# Shaping a minibinder for a DUF2283 domain protein

A tryptophan, the only one in the target, sits on a short helix beside a run of hydrophobic strand residues. The target is a DUF2283 domain-containing protein from Aquificae, possibly one domain of a longer chain, and the binder is a helical miniprotein of 93 residues.

Target sequence: MRIRYVPETDTLLIDFKDEPVADSEFIEELGVVIDYNKRGEVVGLEILDWKEFQKEGKELNIALPSGIS

Starting binder: MSEEERRREREEEGLSFEERLKRIYEEMDKLKENFDEEAAEELIENIVRVFRLSERMARLLYLILRIARQEGDGKEDFVELLRFIVRKMAEAQ

Backbone model:
């Protein structure tokens, strides 16, 4: 498994298998592209707006009580 | 529900972010050694709760769980990707 970040498009790319992509599915509401081989197995994942994904976690963590209570 | 169970829940609420994160990593290690789909779902719910993730991000983690159902390295790939994502969210803190 290989993970790459493309700053120009703010996209995290995950390659599970070193195989050609035969088909892709865009899930717009999640901002995710799923890449399939010809057998229908998932070979890749593309997470769009990766900085927003990380920022969301950061904002939530700032709002969480640290372990004082 | 027992008083012990309620005490555990309050204890978990009192933990520091770092302690809750350490427990998440420990659950990941257990899952890597002995994969169980129910345990994977519970781990995702714990991550959602600790990071207070949106519905969109929670659905993304459940989508990634589909990788574990694939033959070959699917279970290992799921745990490793989940670990990467959690680490990146924690680093953004």
């Amino acid at each position: 498994m290989r993970i790459r970040y493309v700053p120009e498009t703010d996209t995290l790319l995950i390659d599970f298998k070193d195989e050609p992509v035969a088909d892709s599915e865009f899930i717009e509401e999640l901002g995710v592209v799923i890449d399939y081989n010809k057998r229908g197995e998932v070979v890749g994942l593309e997470i769009l707006d990766w900085k927003e994904f990380q920022k969301e976690g950061k904002e939530l963590n700032i709002a969480l009580p640290s372990g004082i209570s | 529900m027992s008083e012990e169970e309620r005490r555990r829940e309050r204890e978990e609420e009192g933990l520091s972010f770092e302690e809750r994160l350490k427990r998440i990593y420990e659950e990941m290690d257990k899952l890597k050694e002995n994969f169980d789909e129910e345990a994977a779902e519970e781990l995702i719910e714990n991550i959602v709760r600790v990071f207070r993730l949106s519905e969109r991000m929670a659905r993304l983690l459940y989508l990634i769980l589909r990788i574990a159902r694939q033959e070959g390295d699917g279970k290992e790939d799921f745990v490793e990707l989940l670990r990467f994502i959690v680490r990146k969210m924690a680093e953004a803190q």

That tryptophan is target Trp50, with Phe53 one turn away. The starting binder meets this surface mainly through its helices 4 and 5. Nothing here is measured: the structures are computed, and every outcome for binding is a computational prediction. Each design is compared with its parent, the best design up to that point.

## Helix 4 and its flanking loops

The first design is M57V + R59W. Binder Met57 rests against target Phe53 and Glu56, while binder Arg59 forms a salt bridge with target Glu29 and leans on Leu30. The design is inferior by the score, and the parent stays. Val57 reaches only target Phe53, and Trp59 lies against target Leu30 and Leu64 but has no charge to offer Glu29. Either the shorter reach or the missing salt bridge could be responsible.

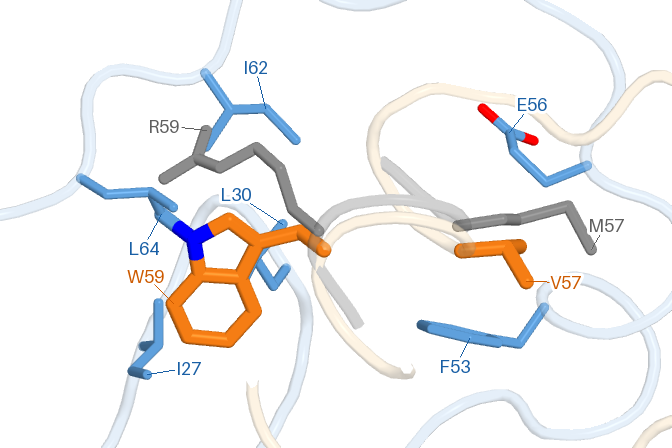
M57V + R59W near target Leu30, Phe53, Glu56 and Leu64, with the old binder laid onto the new pose, old side chains gray, new ones orange and target residues blue. Here and below, any dashes link polar atoms that lie close in one sampled model; the text follows the consensus of the predictions, so the two can differ.

In L63I + E71P, binder Leu63 starts out touching target Ile27, Val32 and Ile34, and the binder's loop residue Glu71 only grazes target Lys17. Predicted affinity is essentially unchanged, so neither replacement is kept. Ile63 retains just target Ile34, and Pro71 brushes Lys17 and Glu41. This edge of the site appears to tolerate some loss of contact.

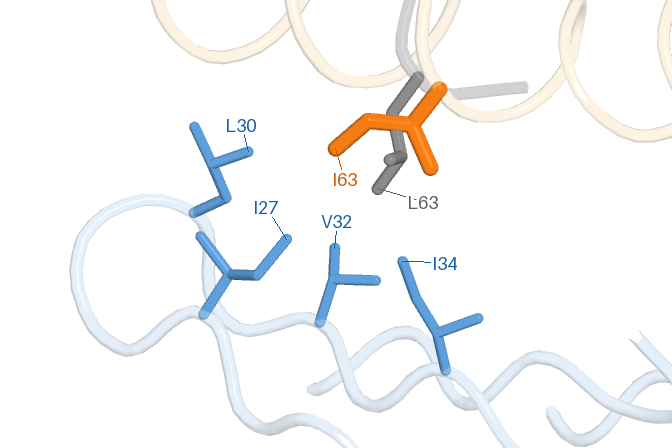
L63I beside target Ile27, Val32 and Ile34.

R56G removes a binder side chain that lies on target Leu30 and donates a hydrogen bond to its backbone. The replacement is expected to reduce affinity sharply, and the model finds no reliable placement for the binder. Glycine supplies neither contact and is a poor helix former, so it may also loosen the start of helix 4.

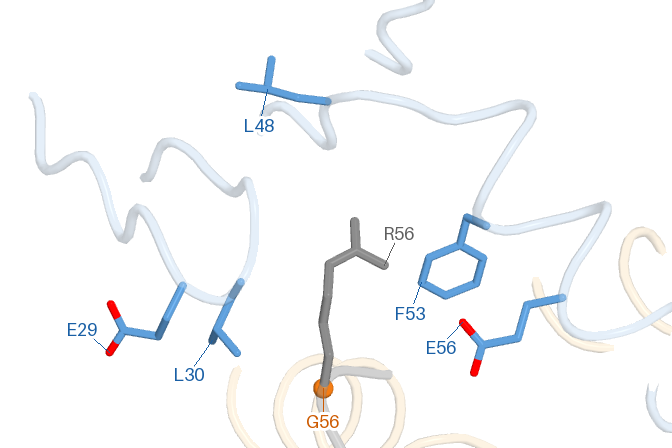
R56G, laid onto the earlier design's pose, near target Glu29, Leu30 and Phe53.

L53A + R56K changes the same binder arginine, along with binder Leu53, a loop residue in faint contact with target Leu60. By the score this design is superior, and it becomes the parent. Ala53 has no persistent partner. Lys56 lies along target Leu30, Phe53 and Glu56, forming a salt bridge with the last. Lysine's hydrocarbon stem and positive tip plausibly suit a spot where greasy and acidic residues meet, although its contribution cannot be separated from the alanine's.

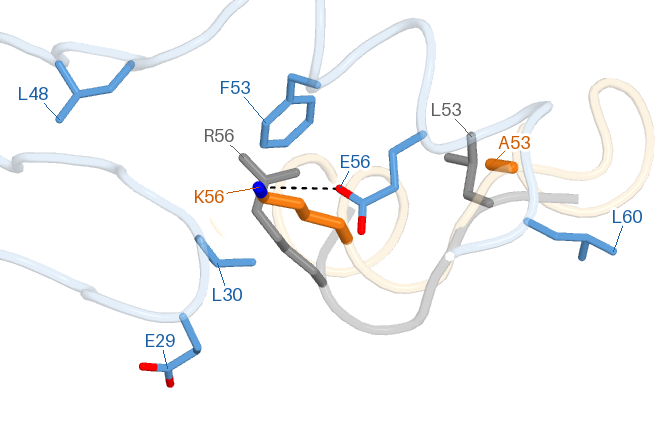
L53A + R56K among target Leu30, Phe53, Glu56 and Leu60.

K56E + M57I alters that new lysine and binder Met57, which now touches target Phe53. The result is far inferior by the score, with no trustworthy binding pose. A glutamate here would face the target's acidic Glu56, with Glu29 nearby, so repulsion is a reasonable inference. Isoleucine, branched close to the backbone, may add a problem of its own.

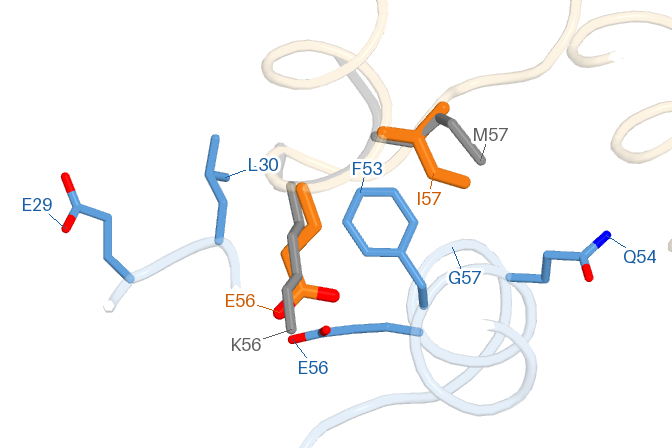
K56E + M57I, laid onto the earlier design's pose, near target Glu29, Leu30, Phe53 and Glu56.

## Around target Phe16

On helix 5, L81M replaces a binder leucine nestled against target Met1, Ile14 and Phe16. A large drop in affinity is predicted. Met81 touches the same three residues, while binder Gln70 loses its hydrogen bond to the backbone of target Val42. The contacts hardly explain so large an effect; perhaps this pocket prefers a compact, branched side chain to a flexible one.

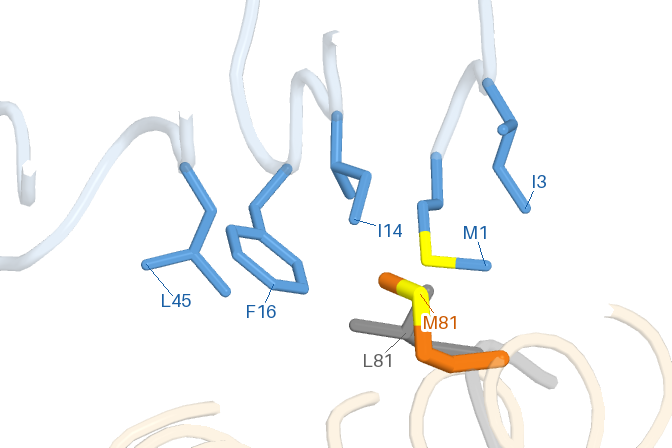
L81M against target Met1, Ile14 and Phe16.

Binder Ile67 meets target Phe16 from helix 4 and also touches Val42. Replacing it in I67G gives a design that is far inferior by the score and cannot be docked with confidence. Glycine probably leaves a hole between these hydrophobic residues and weakens the helix as well.

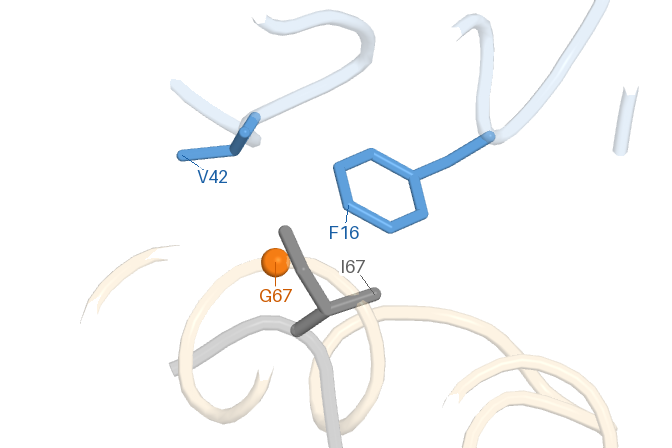
I67G next to target Phe16 and Val42.

## The target's short helix and its surroundings

A92L lies near the end of helix 5, where binder Ala92 makes a backbone hydrogen bond to target Lys58. This replacement is expected to enhance affinity and is carried forward. Leu92 settles against target Gln54. Elsewhere, binder Arg52 gains contact with target Glu56 and a backbone-to-backbone hydrogen bond with Gly57, while binder Arg59 loses touch with target Glu29. The larger side chain likely covers the stem of the glutamine and may help seat the neighboring target loop.

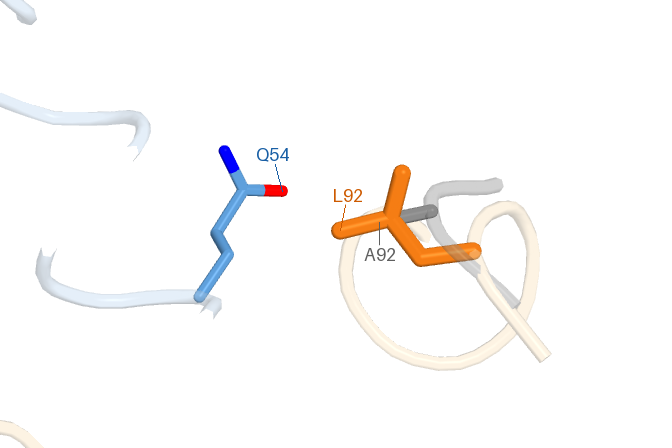
A92L beside target Gln54, with the old binder laid onto the new pose.

R49S + L60M pairs binder Arg49, which has no lasting target contact, with binder Leu60, which sits on target Ile47 and Phe53. The score puts this design far below the parent. Met60 keeps both partners and adds target Val32, but the binder shifts. Its Arg52 loses the target loop and its Met57 loses contact with target Trp50, although binder Phe51 and Ser54 find new loop contacts. Methionine may fit less well than leucine, or Arg49 may matter to the binder's own fold.

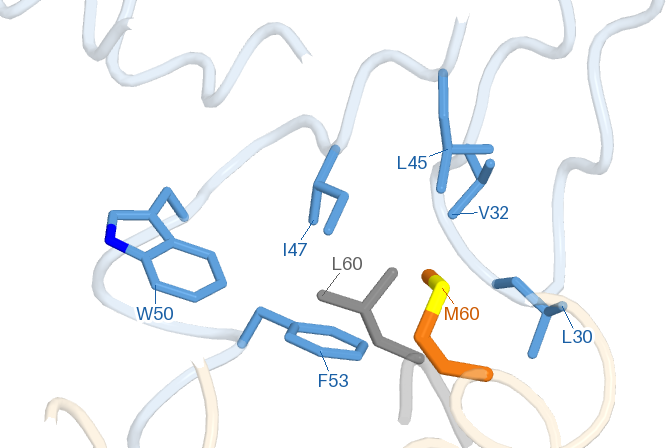
L60M among target Val32, Ile47, Trp50 and Phe53.

## The first strands and the rim of the site

E80Q removes the charge from binder Glu80, which lies against target Met1. The design is inferior by the score. Gln80 still touches that methionine, but the pose moves, and binder Arg52 and Met57 lose the same contacts as in the previous design. The local contacts give no clear reason why.

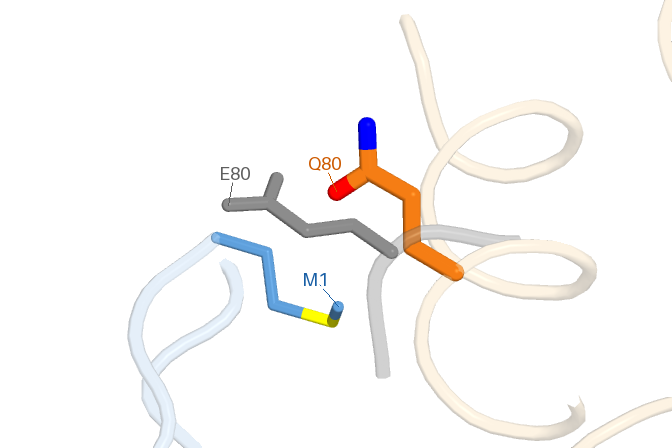
E80Q beside target Met1.

R52N + F84R involves two distant binder positions: Arg52, which holds target Glu56 and Gly57, and Phe84, which covers target Ile3 and Leu12. Affinity is expected to fall steeply, and no dependable pose emerges. Burying an arginine against hydrophobic strand residues is likely to be costly, though the shorter asparagine could contribute too.

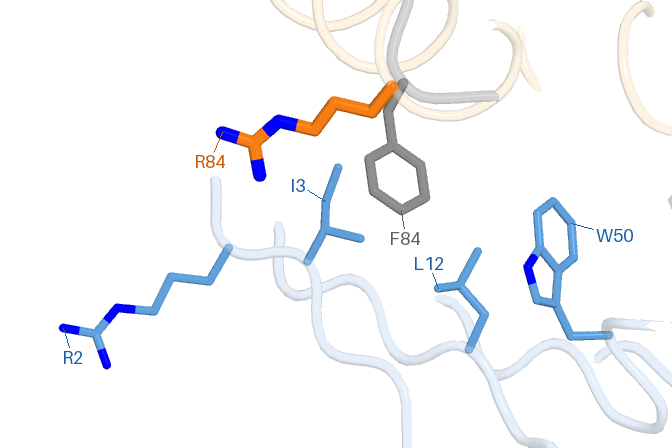
F84R, laid onto the earlier design's pose, near target Ile3, Leu12 and Trp50.

R59Y changes binder Arg59 alone, which in this parent touches only target Leu30. The replacement is expected to reduce affinity. Tyr59 keeps that contact, but the binder slides, again giving up the contacts of its Arg52 with the target loop and its Met57 with target Trp50. Both aromatic residues tried here appear in inferior designs, suggesting that a flexible positive side chain suits the neighborhood of target Glu29 even when no salt bridge is modelled.

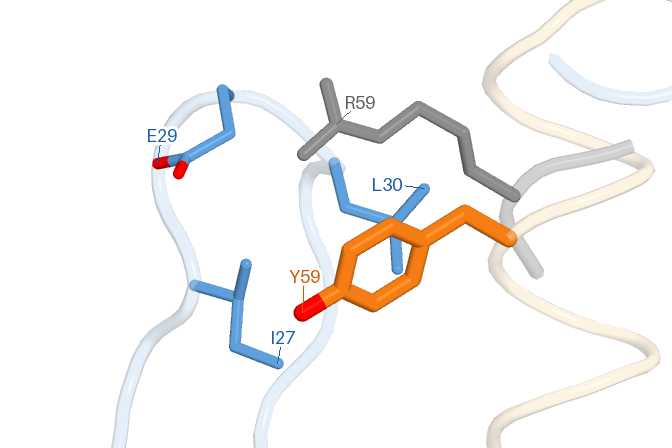
R59Y near target Ile27, Glu29 and Leu30.

## The hydrophobic center and its edges

L60A + L81I changes two binder leucines: Leu60, on target Ile47 and Phe53, and Leu81, now on target Met1, Ile3, Ile14 and Phe16. This design is far inferior by the score. Ile81 preserves all four contacts, whereas Ala60 scarcely reaches target Val32 and Phe53. The pose shifts, with binder Arg52 and Leu63 losing contacts and binder Ile64 and Ile85 gaining some. A cavity at position 60 is the likelier cause, though this pair alone cannot establish it.

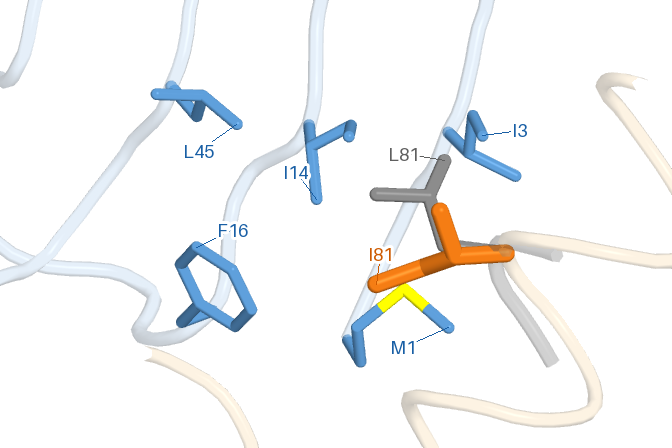
L81I among target Met1, Ile3, Ile14 and Phe16.

F84S takes away the binder ring that covers target Ile3 and Leu12. The model predicts much weaker binding. Ser84 touches only target Ile3, and as the binder moves, its Asp77 leaves target Met1 and its Arg52 leaves the target loop. A small polar side chain probably leaves too much of this hydrophobic surface uncovered.

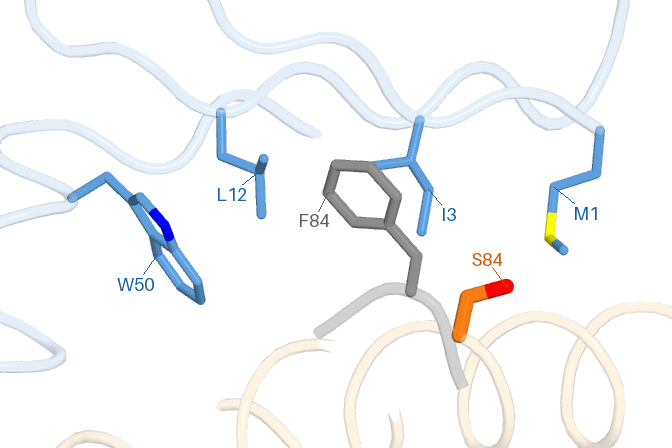
F84S near target Met1, Ile3, Leu12 and Trp50.

L81I + F84W replaces that same phenylalanine together with binder Leu81, which sits among target Met1, Ile3, Ile14 and Phe16. The pair is expected to enhance affinity and becomes the new parent. Ile81 keeps the leucine's partners, while Trp84 spans target Ile3, Tyr5, Leu12 and Trp50. Binder Leu63 loses target Ile27, and binder Asp77 loses target Phe16. The broad indole, reaching two target aromatics, is a plausible source of the gain, but F84W is not tested alone. Since Ile81 is acceptable here, suspicion in L60A + L81I falls more heavily on the alanine.

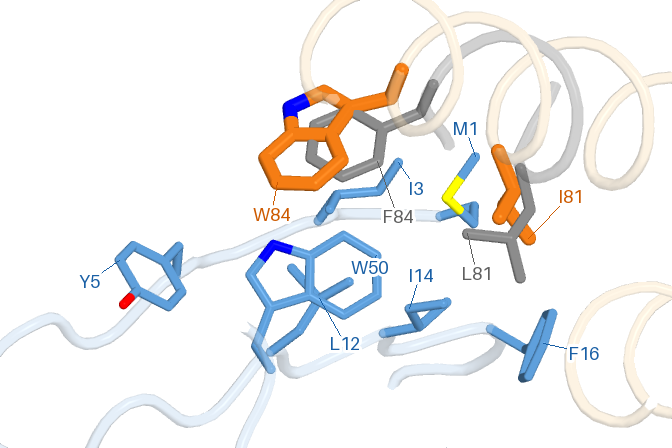
L81I + F84W against target Met1, Ile3, Tyr5, Leu12, Ile14, Phe16 and Trp50.

In E12D + M89R, binder Glu12 on helix 1 has no regular contact with the target, and binder Met89 just brushes target Gln54. The design is about level with the parent by the score and is not adopted. Asp12 remains out of contact, while Arg89 lies on target Gln54 and hydrogen-bonds to its backbone. A bond at the rim may gain little because water can satisfy the same groups.

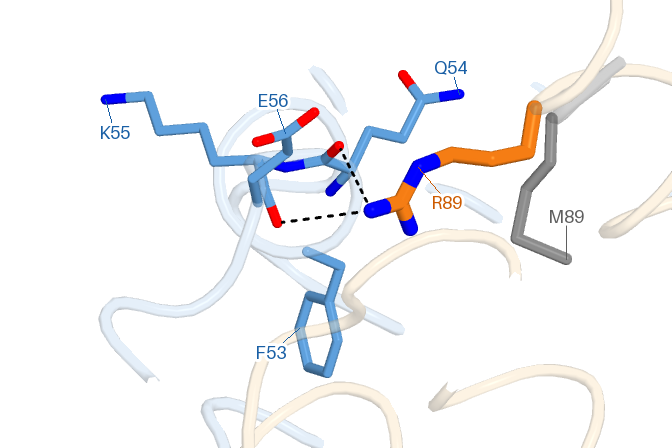
M89R beside target Phe53, Gln54 and Lys55.

A53G + L60I changes binder Ala53, lightly touching target Gly57, and binder Leu60, still on target Ile47 and Phe53. The combination is inferior by the score. Gly53 grazes target Glu56, and Ile60 adds target Val32 to the leucine's contacts. Binder Ser54 and Ile64 each gain a contact, but binder Arg52 releases the target loop and binder Lys56 leaves target Phe53. Isoleucine's different branching or a floppier binder loop could account for the decline.

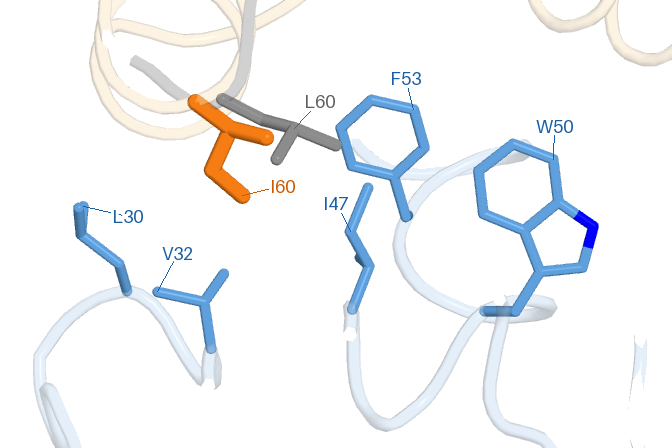
L60I among target Val32, Ile47, Trp50 and Phe53.

## What the target wants from a binder

The best design carries L53A + R56K + L81I + F84W + A92L. It is far superior to the starting binder by the score, and its interface is predicted with confidence.

Final binder: MSEEERRREREEEGLSFEERLKRIYEEMDKLKENFDEEAAEELIENIVRVFRASEKMARLLYLILRIARQEGDGKEDFVEILRWIVRKMAELQ

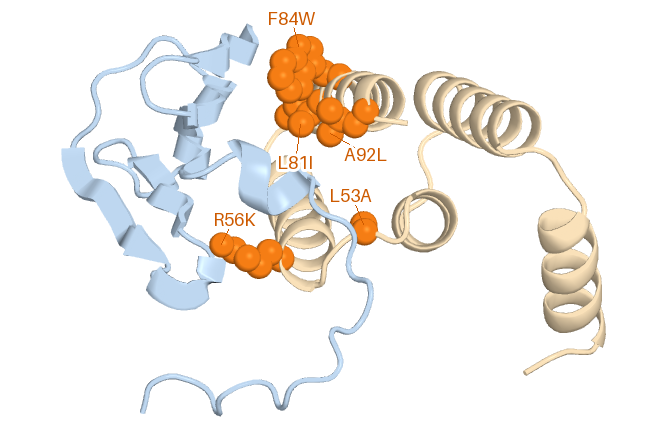
The whole final complex, with the target pale blue, the binder pale orange and side chains that differ from the start as orange spheres.

The predictions favor a well-filled hydrophobic center. Binder position 84 calls for a large aromatic, with tryptophan covering target Ile3, Tyr5, Leu12 and Trp50. Position 81 takes leucine or isoleucine against target Met1, Ile3, Ile14 and Phe16, and Ile67 provides bulk against target Phe16, Val42 and Leu45. Leucine is the favored choice at position 60, over target Ile47 and Phe53, although each alternative comes with a second replacement. The same caveat applies to Met57, which lies across target Trp50, Phe53 and Gln54.

At the rim, the model favors long, positive binder side chains at positions 56 and 59. In the final complex, Lys56 hydrogen-bonds to the backbone of target Leu30 instead of pairing with target Glu56, and Arg59 forms a salt bridge with target Glu29. Binder Leu92 on target Gln54 and Glu80 on target Met1 are also preferred. The hold of binder Arg52 on target Glu56 and Gly57 seems worth preserving, since many inferior designs lose it.

The predictions argue against glycine at binder positions 56 and 67, aromatics at 59, methionine at 81 and serine at 84. On the evidence of paired replacements, they also disfavor an acid at 56, alanine at 60 and arginine at 84. An added contact is not enough to mark a better design, as several inferior ones gain a partner while losing others across the interface.